# Designing a two-helix minibinder against cofilin

The target is cofilin, a small protein that binds and severs actin filaments, here in a fungal version. The binder is a 77-residue minibinder. Every structure and every ranking below comes from a prediction model; nothing here has been tested in an assay.

Target sequence, cofilin: MSRSGVAVADESMKAFNDLKLGKKYKFVLYGLNDSKTEIIVKETSDAQDYDAFLEKLPEDDCLYAVYDFEYEIGGNEGKRSKIIFYTWSPDTAPVRAKMVYASSKDALRRALNGVSTDIQGTDFSEVAYESVLDRVSKGAGSH

Starting binder sequence: SEEEEEEEEEDDRFIERMKEIFQNMFQILLPLYEKAEEEGSELFEEIQRIVKKLLKAHNRFEKWVQRKYAEREARRQ

Here is the predicted structure of the unmutated complex.
Amino acid sequence: MSRSGVAVADESMKAFNDLKLGKKYKFVLYGLNDSKTEIIVKETSDAQDYDAFLEKLPEDDCLYAVYDFEYEIGGNEGKRSKIIFYTWSPDTAPVRAKMVYASSKDALRRALNGVSTDIQGTDFSEVAYESVLDRVSKGAGSH
Amino acid sequence: SEEEEEEEEEDDRFIERMKEIFQNMFQILLPLYEKAEEEGSELFEEIQRIVKKLLKAHNRFEKWVQRKYAEREARRQ
Repeated sequence: MSRSGVAVADESMKAFNDLKLGKKYKFVLYGLNDSKTEIIVKETSDAQDYDAFLEKLPEDDCLYAVYDFEYEIGGNEGKRSKIIFYTWSPDTAPVRAKMVYASSKDALRRALNGVSTDIQGTDFSEVAYESVLDRVSKGAGSH
Repeated sequence: SEEEEEEEEEDDRFIERMKEIFQNMFQILLPLYEKAEEEGSELFEEIQRIVKKLLKAHNRFEKWVQRKYAEREARRQ
């Protein structure tokens, strides 16, 4: 089968829907298969602690991720939830990996319906809990 | 407001054009990078320099896009 770009594996779509609709996972990690022709699931997890997610981000390689991010805005507004899509591309990742992941992002991102927030992460400060919380909550009184 | 909606539409058109440009550039540069690296070409260092600059530009573009979407959401609250 001839293809001009990267495909998204059926299991990748299933894992996303299990996170989004089934609430089965807190996060899903994605990457490319060995031949770089398909985006596949690398890991799924229902671990609730955000630090468990951060520990999965390699310092020397790229990946994509989705996270079901729950948060509270001010004590009287209740809990909110947003699905976040991450592109993890740290400076110390191989140049080839950074190019492949940069050029393959759109194939995966277009397939994921219901993502509310996109984050490009090149170091841990950009994906830290407080940084993400600030992005999704706009801070108290933000307007 | 009509002015904000027009700005958002212009930004969206610009975003789509830039996505296409970056994707085309990466599609051209990736095989050149791999071939130059494998063959030990004298041009490899120059290709690597160009690729690193393109990756930095792409990262800045993605951050700009994220900021634009965040601003749009803030205005709609």

In the modelled complex, two binder helices lie against cofilin. Helix 1 covers the target's helical stretch around V95, M99 and A102. The binder's F26 packs against M99, A102 and S103, L30 against M99 and V100, and Y33 against V95 and M99, while E34 and E37 form salt bridges with the target's R96. Helix 2 starts on the same stretch, with V51 on V95 and M99, K52 on V95, L55 on K98 and M99, and H58 on A102. It then runs on to the strand residues D118, I119 and Q120. There, N59 hydrogen-bonds to Q120, E62 pairs with K105, K63 pairs with E126, and Q66 lies over all three strand residues. Farther along, E73 pairs with K82. The site therefore has a greasy centre with charged residues around it.

## 1. Q66E + A74M

Both changes are on helix 2. Q66 packs on cofilin's D118, I119 and Q120 and hydrogen-bonds to the backbone of Q120. A74, near the end of the helix, only grazes K138 and H143.

The variant ranks level with the starting design, which stays the best design so far. E66 keeps the hydrogen bond to the Q120 backbone and adds a salt bridge with R135, but no longer packs on Q120. M74 still has only a glancing contact with K138. Perhaps the new charge pairing and the lost packing offset each other.

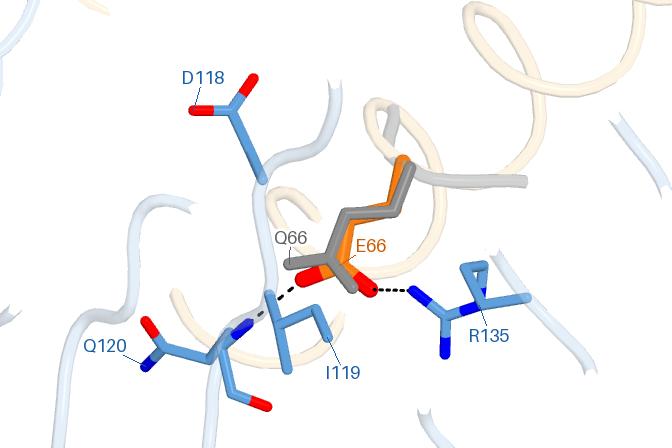
Q66E, with the old side chain in gray, the new one in orange and cofilin's D118, I119, Q120 and R135 in blue. These views use one predicted model apiece and draw its polar contacts as dashes; the text follows the consensus of the predictions, so the two can differ.

## 2. L30I + V51A

L30, on helix 1, packs on cofilin's M99 and V100. V51, on helix 2, packs on V95 and M99. One change reshapes a greasy side chain and the other shortens one.

This variant ranks higher and becomes the best design so far, carrying both changes forward. I30 keeps both of its contacts, and A51 keeps M99 but gives up V95. Nearby, L29 now packs on M99 and Y33 on R96. A plausible reading is that the smaller alanine lets its neighbours settle closer, though the two changes are not separated.

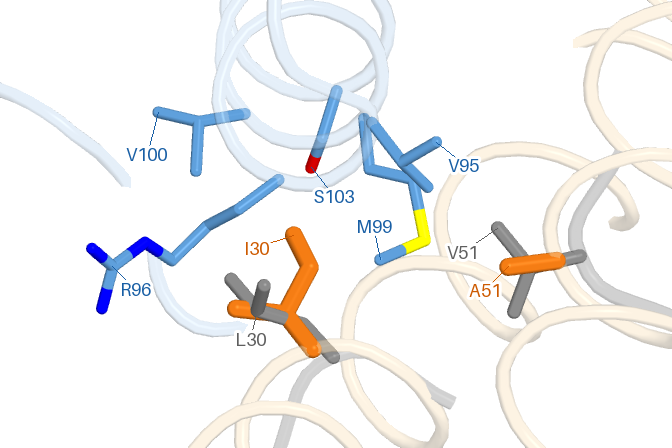
L30I and V51A beside cofilin's V95, R96, M99, V100 and S103.

## 3. E34D + E37L + Q77M

E34 packs on cofilin's R96, and E37, one turn along helix 1, now only brushes it. Q77, the binder's last residue, makes slight contact with K138.

The calculation sees no real difference, so the best design so far is unchanged. D34 still packs on R96 and forms a salt bridge with it, as an acid of either length can. L37 has no lasting contact with cofilin, and M77 lightly touches G139, A140 and H143. With so little resting on positions 37 and 77, a neutral result is unsurprising.

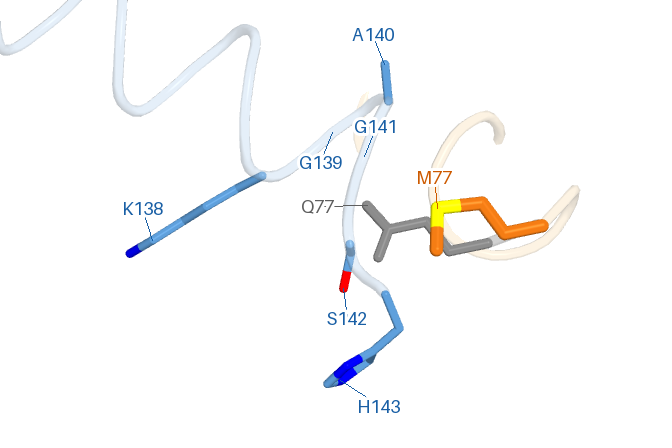
Q77M at the binder's end, near cofilin's K138, G139, A140, G141, S142 and H143.

## 4. L29I + Q66N

L29 packs on cofilin's M99 from helix 1. Q66, in the current best design, packs on I119 and Q120. One change swaps greasy shapes; the other shortens an amide.

The variant is predicted to be tolerated, with no gain, and is not carried forward. I29 still packs on M99. N66 shifts to D118, packing on it and hydrogen-bonding to its backbone, while its contacts with I119 and Q120 go. Both replacements keep the character of the original side chain, which probably explains the small effect.

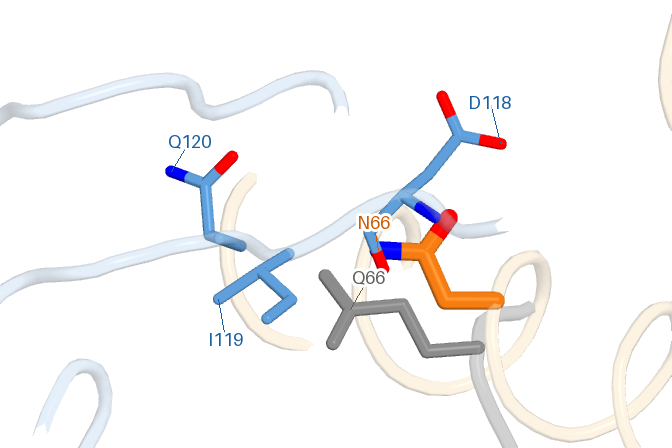
Q66N over cofilin's D118, I119 and Q120.

## 5. L55D + E62L + Q77N

L55 packs on cofilin's K98 and M99. E62 forms a salt bridge with K105 and packs on Q120. Q77 grazes K138. The first two changes trade grease for charge and charge for grease.

The variant is expected to bind about as well as the best design so far, which stays in place. D55 loses M99 but forms a salt bridge with K98. L62 loses the pairing with K105 but keeps its packing on Q120, and N77 still only grazes K138. Elsewhere, A51 reaches V95, while N59 and K63 gain contacts with T122. The new acid beside K98 likely makes up for some of the lost greasy contact.

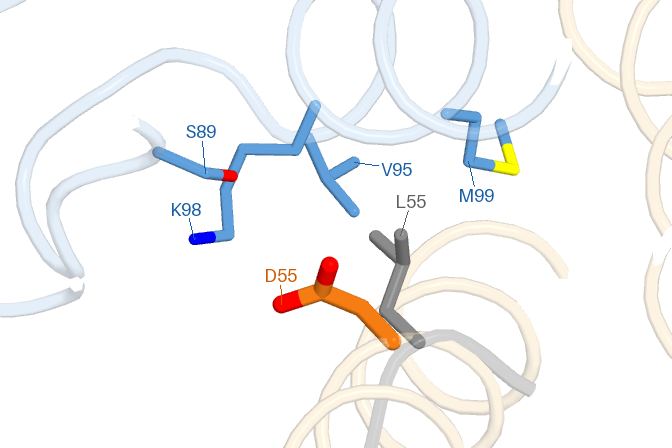
L55D next to cofilin's S89, V95, K98 and M99.

## 6. E34I + A51E + A74L

E34 packs on cofilin's R96, A51 packs on M99, and A74 has no steady contact. The variant removes an acid facing an arginine, places an acid over a methionine and enlarges a residue near the end of helix 2.

It is strongly disfavored by the calculation, and the best design so far stands. I34 still packs on R96 and E51 on M99, while L74 gains G139. L54 also reaches M99 and R67 reaches H143, but L29 and Y33 both lose M99. A charged side chain is probably a poor fit beside greasy M99, though the three changes cannot be told apart.

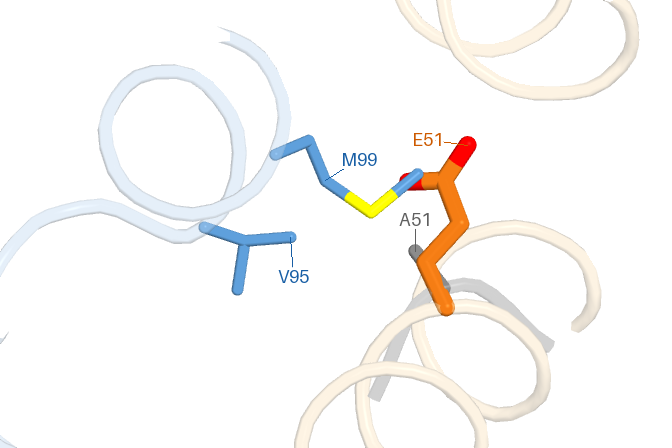
A51E against cofilin's V95 and M99.

## 7. I28V + L55D

I28, on helix 1, has no steady contact with cofilin. L55 packs on K98 and M99, and here its change to aspartate comes without any change at 62.

The ranking barely moves, and neither change is kept. V28 remains away from the target. D55 again exchanges its packing on M99 for a salt bridge with K98, and the same contacts appear elsewhere: A51 with V95, and N59 and K63 with T122. Opposite charge at K98 again seems able to stand in for leucine's greasy contact.

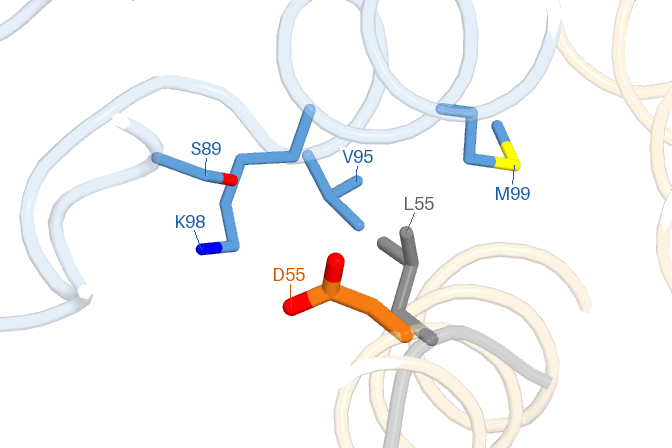
L55D, paired here with I28V, beside cofilin's S89, V95, K98 and M99.

## 8. Q23R + H58E + Q66E

Q23, early on helix 1, packs on cofilin's R3. H58 packs on A102, and Q66 packs on I119 and Q120. The variant adds one basic and two acidic side chains.

It is predicted to be advantageous and becomes the best design so far, with all three changes carried forward. R23 packs on S103 and forms a salt bridge with D106, although R110, of like charge, is close by. E58 pairs with K105 and hydrogen-bonds to Q120. E66 forms a salt bridge with R135 and hydrogen-bonds to the Q120 backbone, and its own backbone also bonds to R135. F26 loses S103. The likely reason is the set of new opposite-charge pairs, but no single change can be credited.

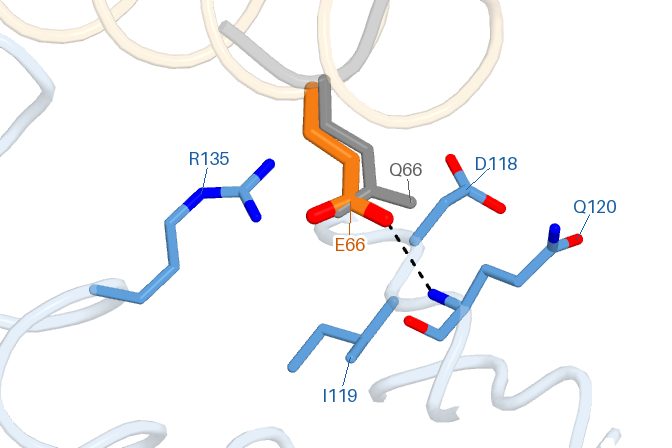
Q66E facing cofilin's D118, I119, Q120 and R135.

## 9. Q27N + K56R + A74I

Q27, on helix 1, lightly touches cofilin's R3 and S4. K56 makes no steady contact, and A74 only grazes G139.

The variant ranks about equal, so the best design so far is retained. N27 forms a hydrogen bond to S103, R56 stays clear of the target, and I74 touches K138 and G139 only lightly. E16 also gains a salt bridge with R110. The contacts look slightly richer, yet they do not explain why the ranking stays flat.

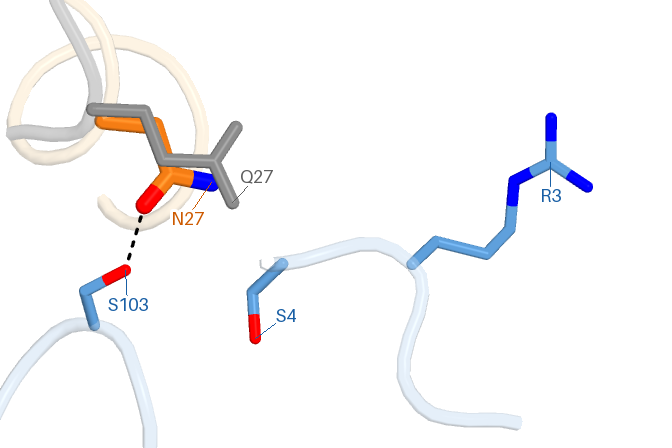
Q27N near cofilin's R3, S4 and S103.

## 10. E62M + A70V

E62 pairs with cofilin's K105 and packs on Q120. A70, farther along helix 2, packs on R135. Both changes add greasy surface.

The calculation is neutral, and nothing is carried forward. M62 keeps Q120 but loses the salt bridge, V70 still packs on R135, and E66 now packs there too. E58 also pairs with K105 in the best design so far, which may make the charge at 62 easier to spare.

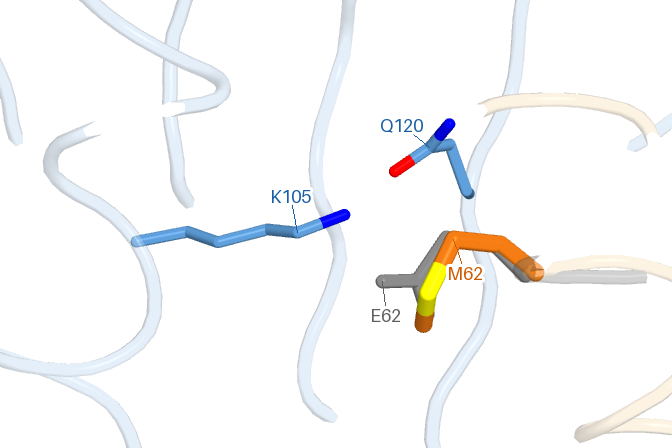
E62M beside cofilin's K105 and Q120.

## 11. R13A + Q27N + E62M

R13, near the start of helix 1, has no steady contact with cofilin. Q27 brushes R3 and S4, and E62 holds K105 and Q120.

Predicted binding is essentially unchanged, and so is the best design so far. A13 stays out of contact, N27 again hydrogen-bonds to S103, and M62 again keeps only its packing on Q120. One polar contact gained and one charge pair lost may roughly cancel.

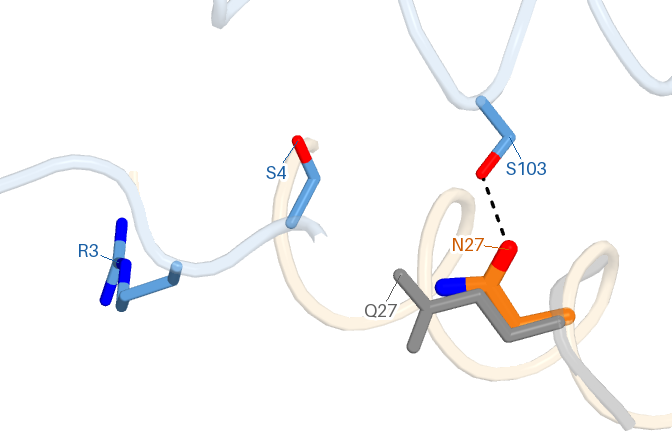
Q27N, made alongside R13A and E62M, near cofilin's R3, S4 and S103.

## 12. Q27N + Y69D + A70V

Q27 makes its light contacts with cofilin's R3 and S4. Y69, on helix 2, has no steady contact, and A70 packs on R135.

The variant is predicted to be tolerated but no better, so it is set aside. N27 hydrogen-bonds to S103, and V70 packs on K138 as well as R135. D69, however, sits close to D118, which has the same charge. That mild repulsion may offset the added contacts.

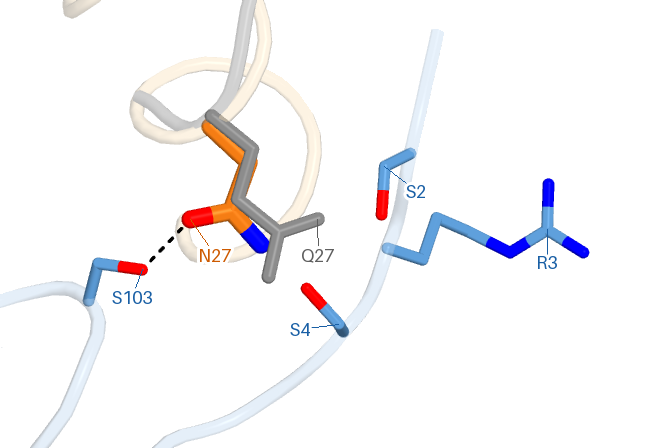
Q27N with cofilin's S2, R3, S4 and S103.

## 13. K19W + F26N + E62K

K19 lightly touches cofilin's D106. F26 packs on M99 and A102 in the greasy centre. E62 pairs with K105 and packs on Q120. The variant swaps a base for an aromatic ring, an aromatic ring for a small polar group, and an acid for a base.

It ranks far lower, and the best design so far is kept. The model no longer settles on a trustworthy placement of the binder, so no new contacts can be read. Losing the aromatic ring at 26 and placing a lysine opposite K105 are both likely to hurt, but their shares are unknown.

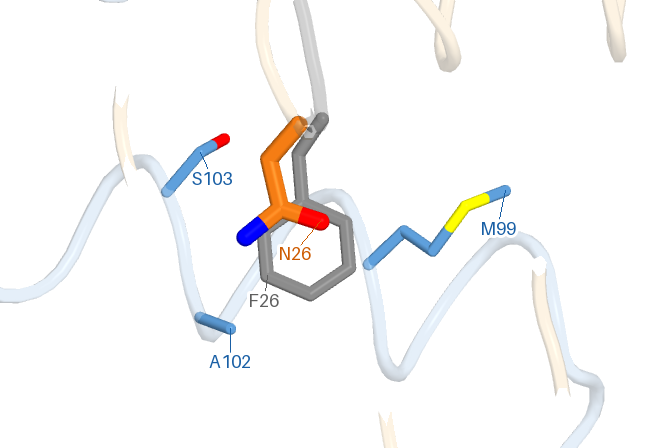
F26N at cofilin's M99, A102 and S103.

## 14. E20K + K63E + E66D

E20 has no steady contact with cofilin. K63 pairs with E126 and hydrogen-bonds to the Q120 backbone. E66 packs on D118 and I119, hydrogen-bonds to the Q120 backbone and pairs with R135.

The variant is expected to be a weaker binder and is dropped. K20 makes no contact, E63 loses everything K63 held, and D66 keeps only faint touches on D118 and R135. R23 loses S103, and both E58 and N59 lose their hydrogen bonds to Q120. New salt bridges from E16 to R110 and K19 to D106 do not compensate. The reversed charge at 63, facing E126, is a likely contributor, as is the shorter acid at 66.

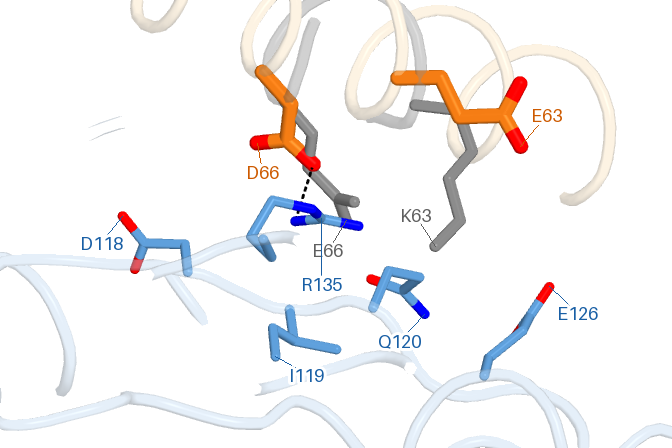
K63E and E66D around cofilin's D118, I119, Q120, E126 and R135.

## 15. E42P + E62M

E42 lies in the loop between the helices and has no steady contact with cofilin. E62 again holds K105 and Q120.

There is no meaningful shift in rank, and the best design so far remains. P42 stays away from the target, while M62 packs on both K105 and Q120. Methionine's packing probably covers for much of the missing charge pair.

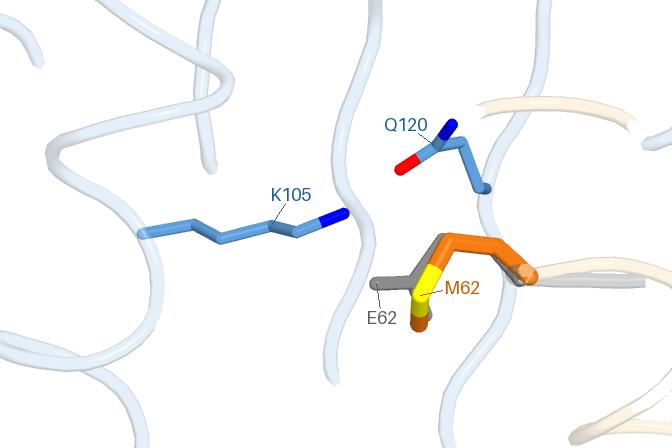
E62M, tried with E42P, over cofilin's K105 and Q120.

## 16. Q27N + A70V

Q27 lightly touches cofilin's R3 and S4, and A70 packs on R135. This time the two changes come without a third.

The pair is neither favored nor disfavored, and neither change is adopted. N27 hydrogen-bonds to S103 and to the backbone of S4, and V70 packs on R135 and K138. E66 gains packing on R135 but loses I119. That exchange may be why the extra contacts bring no predicted benefit.

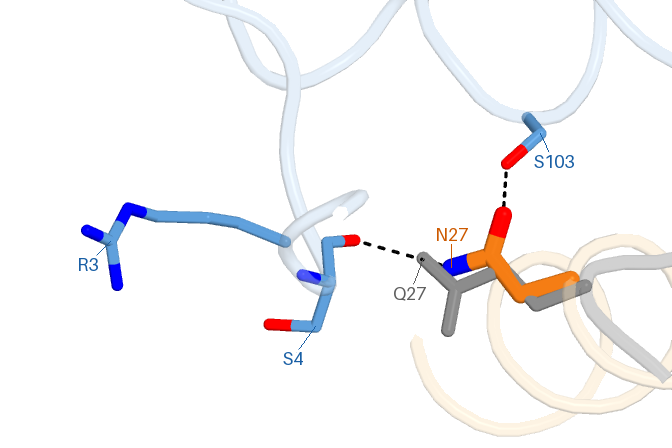
Q27N, here with A70V, at cofilin's R3, S4 and S103.

## 17. L29K + E34W + L55Q

L29 packs on cofilin's M99, E34 packs on R96 and forms a salt bridge with it, and L55 packs on K98 and M99. All three lie close to the greasy centre.

The variant is predicted to be severely damaging, and the best design so far stays as it is. The model again finds no dependable placement, so the new contacts are unknown. Two greasy side chains become polar and an acid facing R96 is lost, which together plausibly undo the centre of the interface.

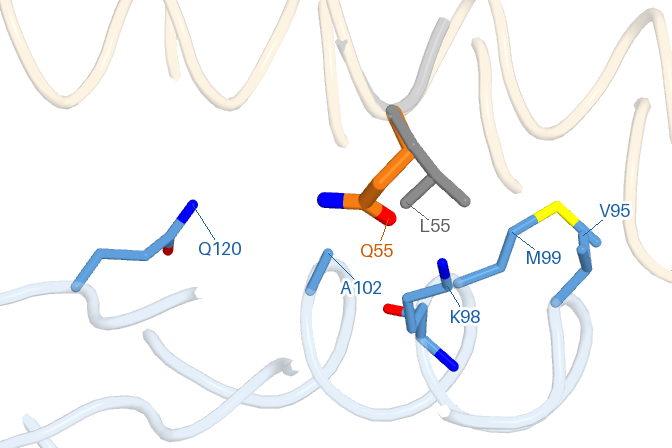
L55Q laid onto the earlier design's pose, near cofilin's V95, K98, M99, A102 and Q120.

## The final design and what this target wants

The overall best is the variant from trial 8, which carries Q23R, L30I, V51A, H58E and Q66E. It is predicted to be a stronger binder than the starting design.

Final binder sequence: SEEEEEEEEEDDRFIERMKEIFRNMFQILIPLYEKAEEEGSELFEEIQRIAKKLLKAENRFEKWVERKYAEREARRQ

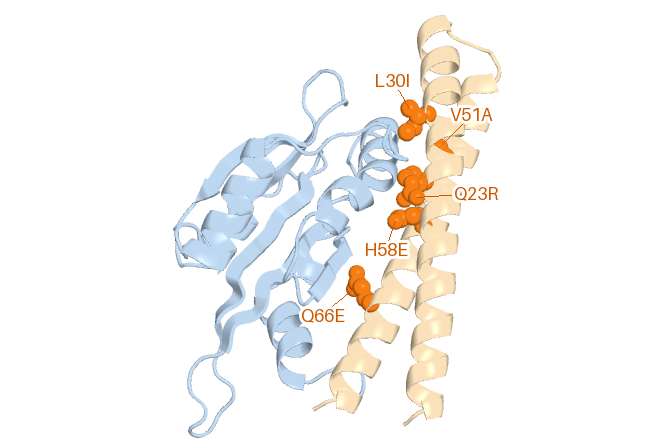
The whole final complex, with cofilin in pale blue, the binder in pale orange and the side chains that differ from the start as orange spheres.

The predictions favor a greasy centre over cofilin's V95, M99 and A102, supplied by binder positions 26, 29, 30 and 33. An aromatic ring at 26 looks worth keeping, and leucine or isoleucine serves at 29. Position 51 seems to suit a small, uncharged residue, while its glutamate appears only in a variant that fares badly. Position 55 is more flexible than it looks: leucine or aspartate is accepted, whereas glutamine is seen only in a triple change that fails.

Around that centre, charge should answer charge. An acid at 34 suits R96, and a lysine at 63 suits E126. Arginine at 23 and glutamate at 58 and 66 find partners in D106, K105 and R135, although their benefit is shown only as a group. Position 62 accepts glutamate, leucine or methionine, so packing on Q120 may matter there as much as charge.

What to avoid is polar replacement in the greasy centre and like charge facing K105 or E126. These warnings rest on combined changes and remain inferences. Positions 27, 70 and 77 accept the changes tried without predicted gain, so they offer freedom more than improvement.